# Side-chain swaps in a minibinder against FlgN

The binder covered a mostly helical surface of FlgN from Bacillaceae, where lysines, arginines and glutamates lay among threonines, leucines and other uncharged residues. The binder, an 87-residue miniprotein, faced it with helix 2, helix 3 and the loop between them.

Target sequence: MSIKAITQLIERLFEIHEQLYHLAVDKLEPIKKGDMKALEQIVREESKLAHKLQTTEMLRQKVVRTYLFEQGEAKEGATMTDVKRYATKEEAEKLELLQQQLLDYAQKLKQQNELNQDLIAESLRFVNLSLDLMVPHQEDVSYHPHEHEDRPIGNGRSIFDSKA

Starting binder: SLAERYKEEVREVVQEGRQEIERAVLRVLEDESSSEIEKGSAREKLENFLELEESTLARLRGPIPMTREEAEEIIRDFREGLAIIMN

Computed backbone of the complex, before any changes:
Amino acid sequence: MSIKAITQLIERLFEIHEQLYHLAVDKLEPIKKGDMKALEQIVREESKLAHKLQTTEMLRQKVVRTYLFEQGEAKEGATMTDVKRYATKEEAEKLELLQQQLLDYAQKLKQQNELNQDLIAESLRFVNLSLDLMVPHQEDVSYHPHEHEDRPIGNGRSIFDSKA
Amino acid sequence: SLAERYKEEVREVVQEGRQEIERAVLRVLEDESSSEIEKGSAREKLENFLELEESTLARLRGPIPMTREEAEEIIRDFREGLAIIMN
Repeated sequence: MSIKAITQLIERLFEIHEQLYHLAVDKLEPIKKGDMKALEQIVREESKLAHKLQTTEMLRQKVVRTYLFEQGEAKEGATMTDVKRYATKEEAEKLELLQQQLLDYAQKLKQQNELNQDLIAESLRFVNLSLDLMVPHQEDVSYHPHEHEDRPIGNGRSIFDSKA
Repeated sequence: SLAERYKEEVREVVQEGRQEIERAVLRVLEDESSSEIEKGSAREKLENFLELEESTLARLRGPIPMTREEAEEIIRDFREGLAIIMN
């Protein structure tokens, strides 16, 4: 294992987070317009990147553990701080820069995902309110429009649990 | 189907990678001149590979039919991960 391998994995994590952030920004207009086809396409791309992220982060953790084992450390909870103790000044400075860039994009992605979730929730409240206003007499309708409302968020499943 | 052929192609590449790392790791573990650090590192590499293998194969189990481009991306990601593990 080498510091170069660890650096490559952090660069890859940064790139994946950057791509996920841009996809999250691209969701705004489909959510606002109710364009389910466009949203579905973005979610599909997002799912592919999420799998790549999970694999890349798993590798980073394992490669760091193997690297530190080779340096003679038996300590549990291997961290990037531990790795930097064995890095040259130039290597440690590059790792710190990349980690800061990764954290910056991780925060941006989190904030954008929270905004997207808020917009989805508002859209659902608006649809439910509109349905209630459009059904003036319950006794005149054998079809029960409220049946869809009985299944939503509180059932441990939501419309957002469907596959991307 | 084409989607199943693409999945089979990924499985073949993964199996080839498995054979490669198993041979390399067993060579170290069976060599009595190998240090305990070298043997420990070889065991860690095999463990890391098994997780890469599982993660790669999990990408084949989705409900959406696999495209050629998706299979090529999975293979590329797997080969890069294997190179990192073996380095």

Every structure and effect on binding here was computed, not measured. Swaps always refer to the binder, and each mutant was compared with the baseline, the best design up to that point.

## 1. Mutant N48L/E80S

Set against N48L/E80S, the starting baseline was predicted to remain the better binder. Binder N48, on helix 2, had touched target K62 and hydrogen-bonded to T66, while binder E80, on helix 3, had formed a salt bridge with target R12. Leucine cannot make that hydrogen bond and serine has no charge, but the mutant could not be placed reliably, leaving the cause open.

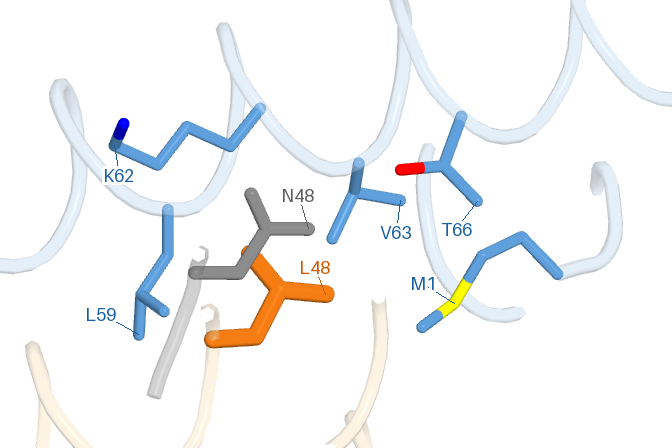
N48L near target K62 and T66, with the old side chain gray, the new one orange and target residues blue. Dashes in these pictures mark polar contacts in a single prediction; the description keeps to bonds found in a majority of the models.

## 2. Mutant I37Y/E80F

The binder with I37Y/E80F was a far weaker predicted hit than the baseline. Binder I37, on helix 2, had only grazed target F69 and E70, and phenylalanine at position 80 removed the charge that paired with target R12. No dependable complex emerged to show how either ring would sit.

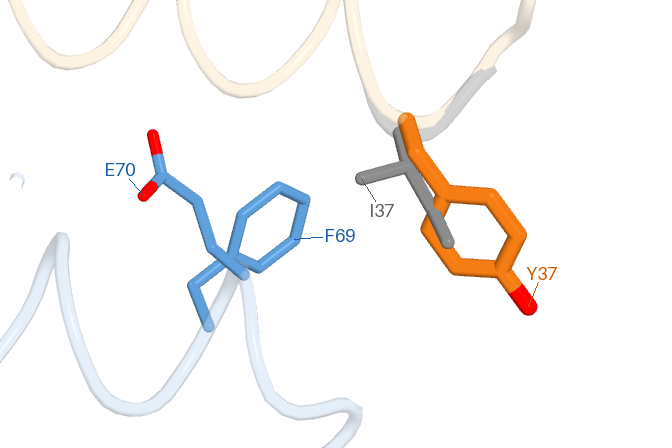
I37Y laid onto the baseline pose, beside target F69 and E70.

## 3. Mutant I37K/D77V

With I37K/D77V, computed binding went down sharply. Binder D77, on helix 3, had formed a salt bridge with target K52, which valine cannot do, while position 37 gained a charge at the rim of the site. The lost pairing may have mattered, though the mutant's binding mode was unresolved.

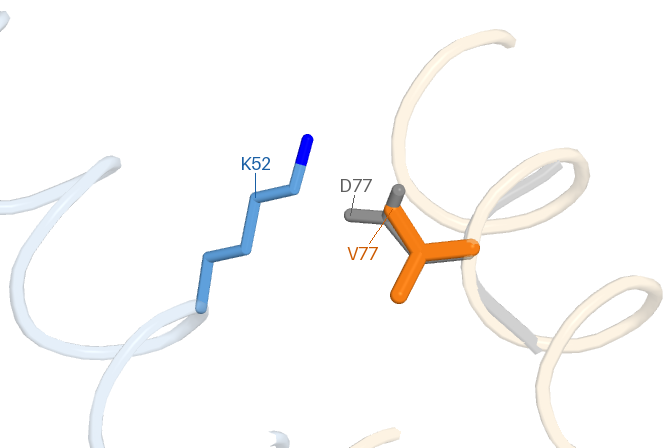
D77V laid onto the baseline pose, beside target K52.

## 4. Mutant E30K/I37K

After E30K/I37K, the binder was expected to bind much more loosely. Binder E30, on helix 1, had no consistent partner and I37 was peripheral, so the old contacts did not explain the drop, and the new placement was uncertain. Added positive charge may have suited this lysine-rich surface poorly.

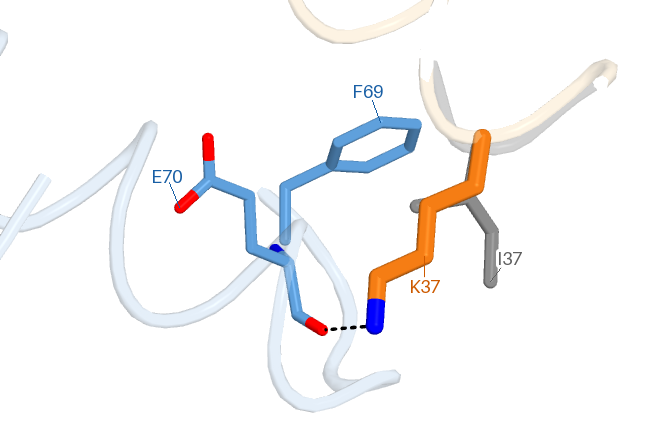
I37K beside target F69 and E70.

## 5. Mutant S55L/I64W

For S55L/I64W, the computed call was far better. On helix 2, binder S55 had hydrogen-bonded to target T55; leucine gave up that bond and lay against target Q54, T55 and M58. In the loop, binder I64 had rested on target R44, whereas tryptophan spread over V43, R44 and S47 and hydrogen-bonded to E40.

Elsewhere, binder E44 gained a salt bridge to target K75, binder L52 met target M58, and the backbone of binder P65 hydrogen-bonded to target R44. Binder S41, E44 and K45 lost their packing against target E70, T66 and M1, respectively. The larger side chains probably buried more nonpolar surface, though their shares could not be separated. Both swaps entered the baseline.

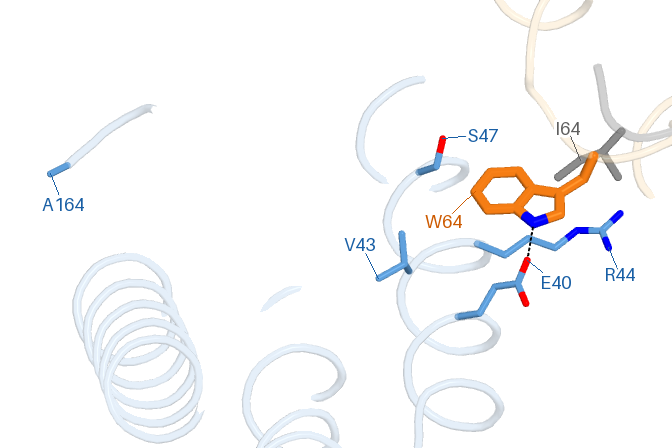
I64W with target E40, V43, R44 and S47.

## 6. Mutant N48Y/I84V

The N48Y/I84V swaps greatly reduced predicted affinity for the target. Binder N48 had leaned on target K62, and binder I84, on helix 3, on target L59. Tyrosine may have been too bulky, or valine too short, but there was no trustworthy pose to check either idea.

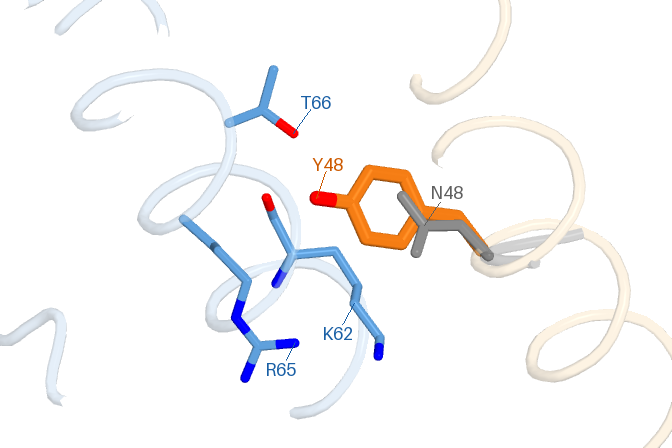
N48Y laid onto the baseline pose, near target K62, R65 and T66.

## 7. Mutant E44D/L55A

Against E44D/L55A, the baseline was by far the better binder in the prediction. On helix 2, binder D44 kept the salt bridge to target K75 and touched T66. Binder A55 reached only target T55, losing Q54 and M58. Despite some gains elsewhere, binder L52 also lost target M58, and binder W64 lost target E40 and V43. Trimming the leucine seemed the likelier cause, although it was not tested alone.

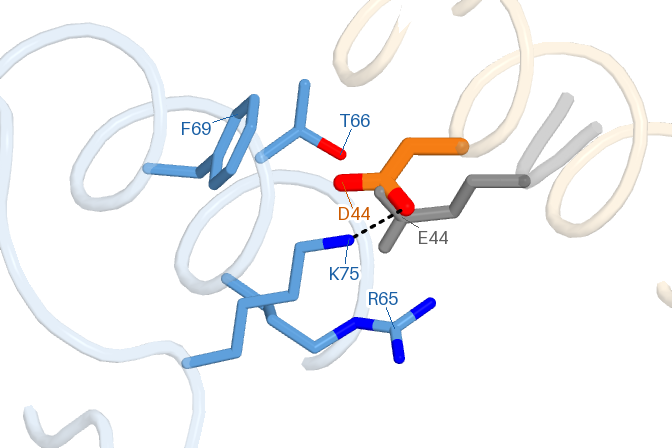
E44D with target R65, T66, F69 and K75.

## 8. Mutant N48K/W64R

The binder with N48K/W64R was modelled as a much weaker hit than the baseline. Binder N48 had sat against target K62, and binder W64 had covered target V43, R44 and S47. The mutant found no convincing placement. Each swap put a positive charge by a positive target residue, so repulsion was plausible, as was the loss of the broad ring.

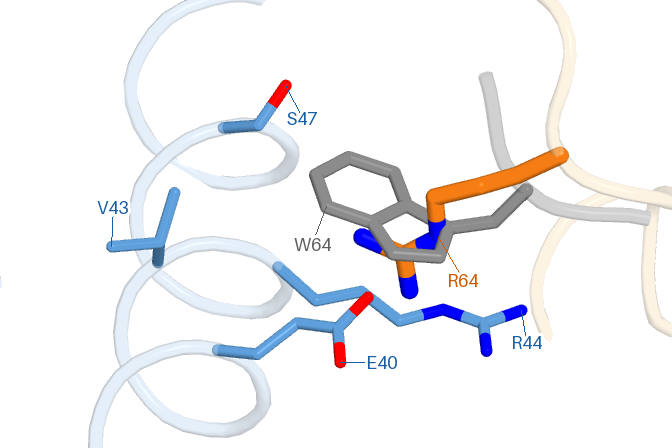
W64R laid onto the baseline pose, near target E40, V43, R44 and S47.

## 9. Mutant L55S/E80Y

With L55S/E80Y, predicted binding fell steeply. Serine removed the leucine that had covered target Q54, T55 and M58, and tyrosine removed the acid paired with target R12. The new contacts could not be established, but the result again suggested that position 55 needed nonpolar bulk.

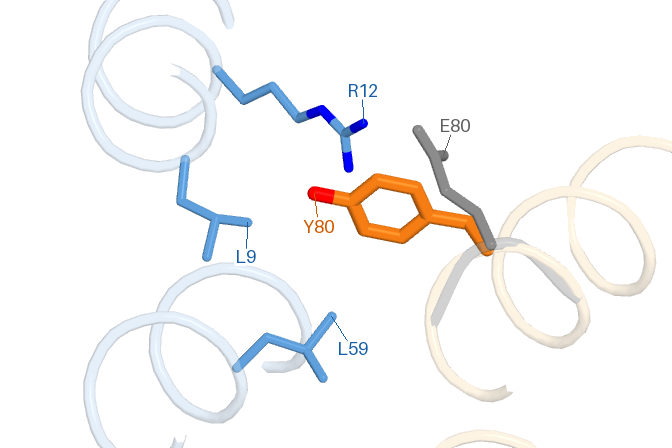
E80Y laid onto the baseline pose, near target L9, R12 and L59.

## 10. Mutant E51Q/W64T

After E51Q/W64T, the binder was predicted to hold far more loosely. Binder E51, on helix 2, had lain against target M58 and formed a salt bridge with K62. The mutant docked differently, with binder Q51 hydrogen-bonded to target T56 and binder T64 making no lasting contact. Losing the charge and the ring together may have unseated the original arrangement.

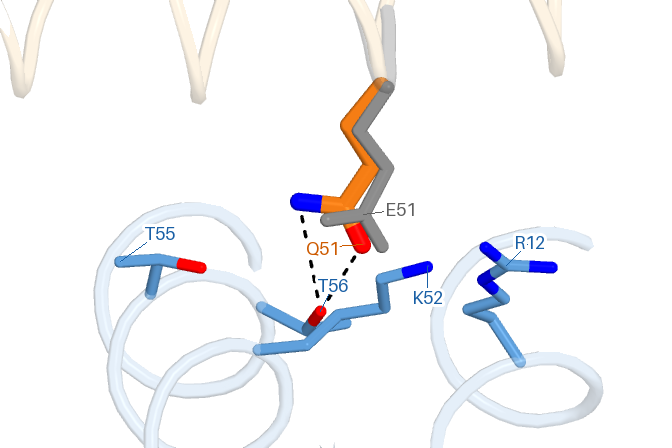
E51Q near target T55 and T56, with the old binder laid onto the mutant's pose.

## 11. Mutant E44M

For E44M, the computed call was better. Binder E44 had paired with target K75; methionine instead nestled against target R65, T66 and F69. Binder S41 regained its packing with target E70, and binder N48 its hydrogen bond to target T66. This lone swap suggested that covering the patch was worth more than a salt bridge, which water can readily compete for. M44 joined the baseline.

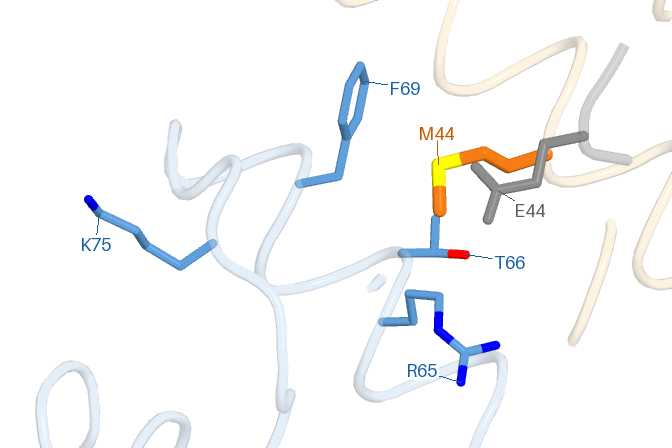
E44M with target R65, T66, F69 and K75.

## 12. Mutant N48T/E70D

The N48T/E70D swaps enhanced predicted affinity. Binder T48 stayed against target K62 without the hydrogen bond to T66, so that bond appeared dispensable. On helix 3, binder D70 kept the salt bridges to target R44 and K48 but no longer packed against K48. Binder K45 regained target M1, while binder L52 lost target M58. These contacts did not readily explain the gain. Both swaps were carried forward.

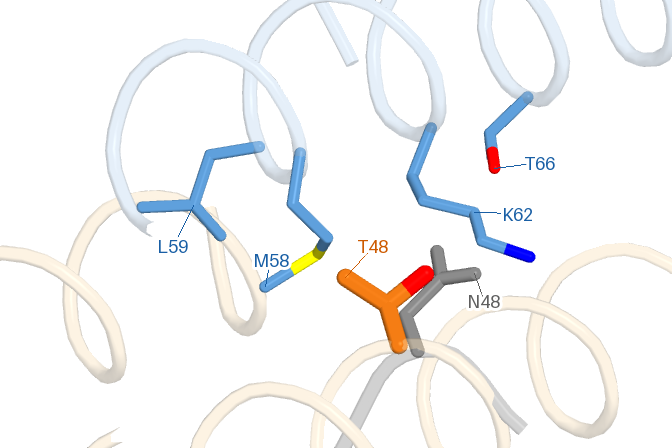
N48T with target M58, L59, K62 and T66.

## 13. Mutant E51I/L52R

Compared with E51I/L52R, the baseline was expected to stay the better binder. Binder E51 had paired with target K62, and binder L52 had brushed target T55 and M58. The mutant settled in another pose, its I51 against target M36, I120 and L124, and its R52 touching target M36 and pairing with E40. As in mutant 10, removing the acid at position 51 coincided with a move, suggesting that it helped to orient the binder.

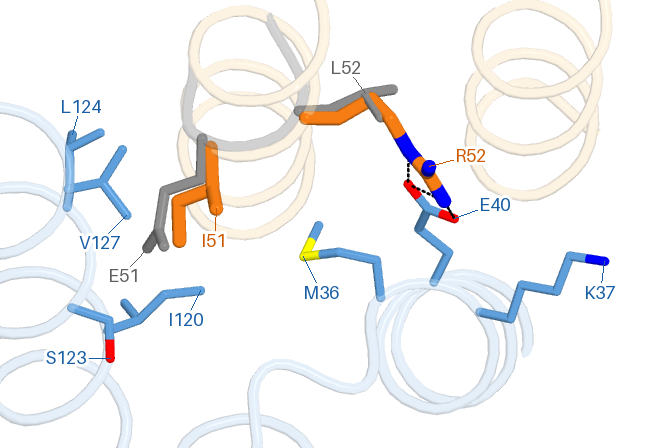
E51I/L52R near target M36, E40, I120 and L124, with the old binder laid onto the mutant's pose.

## 14. Mutant M44H

The binder with M44H was a predicted hit comparable to the baseline. Histidine covered target R65, T66 and F69 just as methionine had, suggesting that filling this patch mattered more than being strictly hydrophobic. The baseline kept M44.

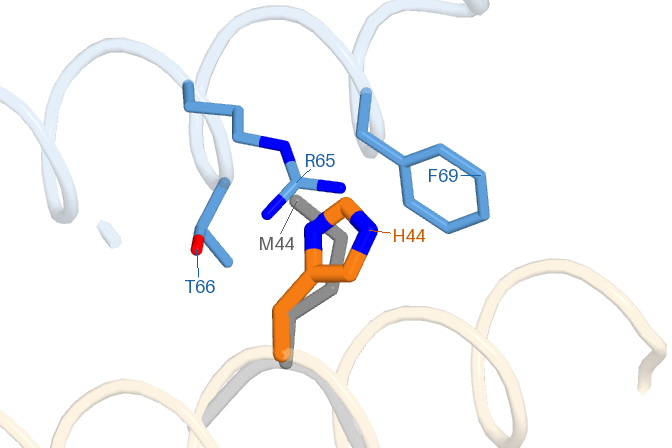
M44H with target R65, T66 and F69.

## 15. Mutant I84Y/I85L

With I84Y/I85L, computed binding stayed about level. On helix 3, binder I84 had touched target L9, and tyrosine extended to A5 and Q8 as well. Binder I85 had rested on target L59, whereas leucine only skimmed target M1. Gain and loss may have cancelled, and neither swap was kept.

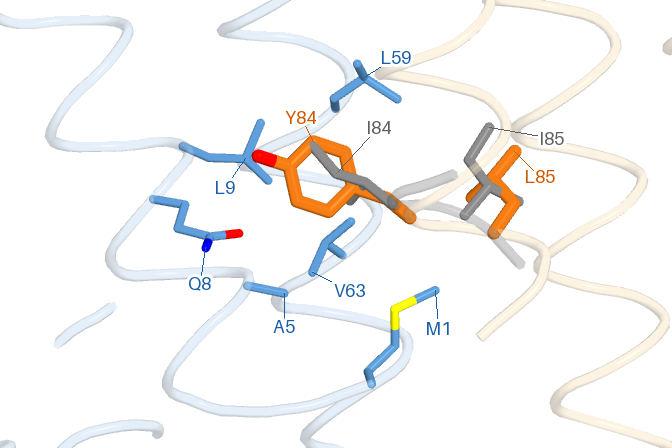
I84Y/I85L with target M1, A5, Q8, L9 and L59.

## 16. Mutant R59V/E73D

After R59V/E73D, the binder was expected to bind much as before. On helix 2, binder V59 met target H51 as arginine had. On helix 3, binder D73 lost glutamate's packing against target K52 but held the salt bridge. The shorter side chains apparently preserved what mattered, and the baseline was unchanged.

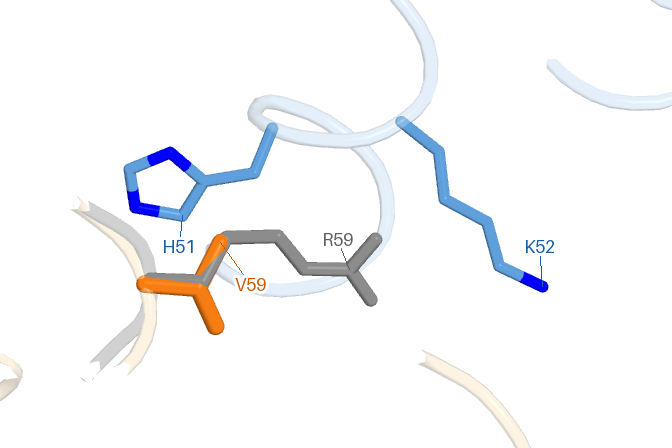
R59V with target H51 and K52.

## The best design and what FlgN wants from a binder

The best design was mutant 12, which carried E44M/N48T/S55L/I64W/E70D. It was predicted to bind far better than the start, with a confidently modelled interface.

Final binder: SLAERYKEEVREVVQEGRQEIERAVLRVLEDESSSEIEKGSARMKLETFLELEELTLARLRGPWPMTREDAEEIIRDFREGLAIIMN

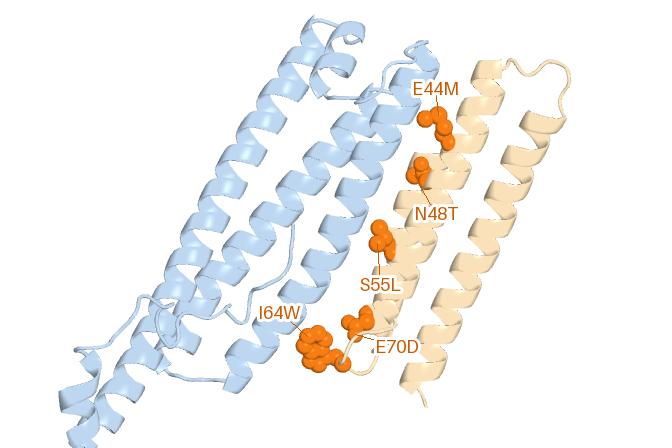
The whole final complex, with the target pale blue, the binder pale orange and the side chains that differ from the start as orange spheres.

The predictions favored sizeable uncharged side chains along binder helix 2 and the loop: methionine or histidine at 44 against target R65, T66 and F69, leucine at 55 against target Q54, T55 and M58, and tryptophan at 64 against target R44 and S47. Only position 44 was tested alone. Compact threonine suited binder position 48, and binder I84 and I85 supplied nonpolar contacts with target L9 and L59.

Around this packing, the favored design set acids against the target's positive charges: binder E51 with target K62, binder D70 with target R44 and K48, and binder E73 and D77 by target K52. Binder position 59 accepted arginine or valine, and 73 either acid.

The predictions disfavored mutants that shrank binder L55, replaced W64 with arginine or threonine, put leucine, tyrosine or lysine at 48, put tyrosine or lysine at 37, or removed the acid at 51, 77 or 80, although E80 was not among the final contacts. Each of these warnings came from paired swaps, so none fixed the blame on a single residue.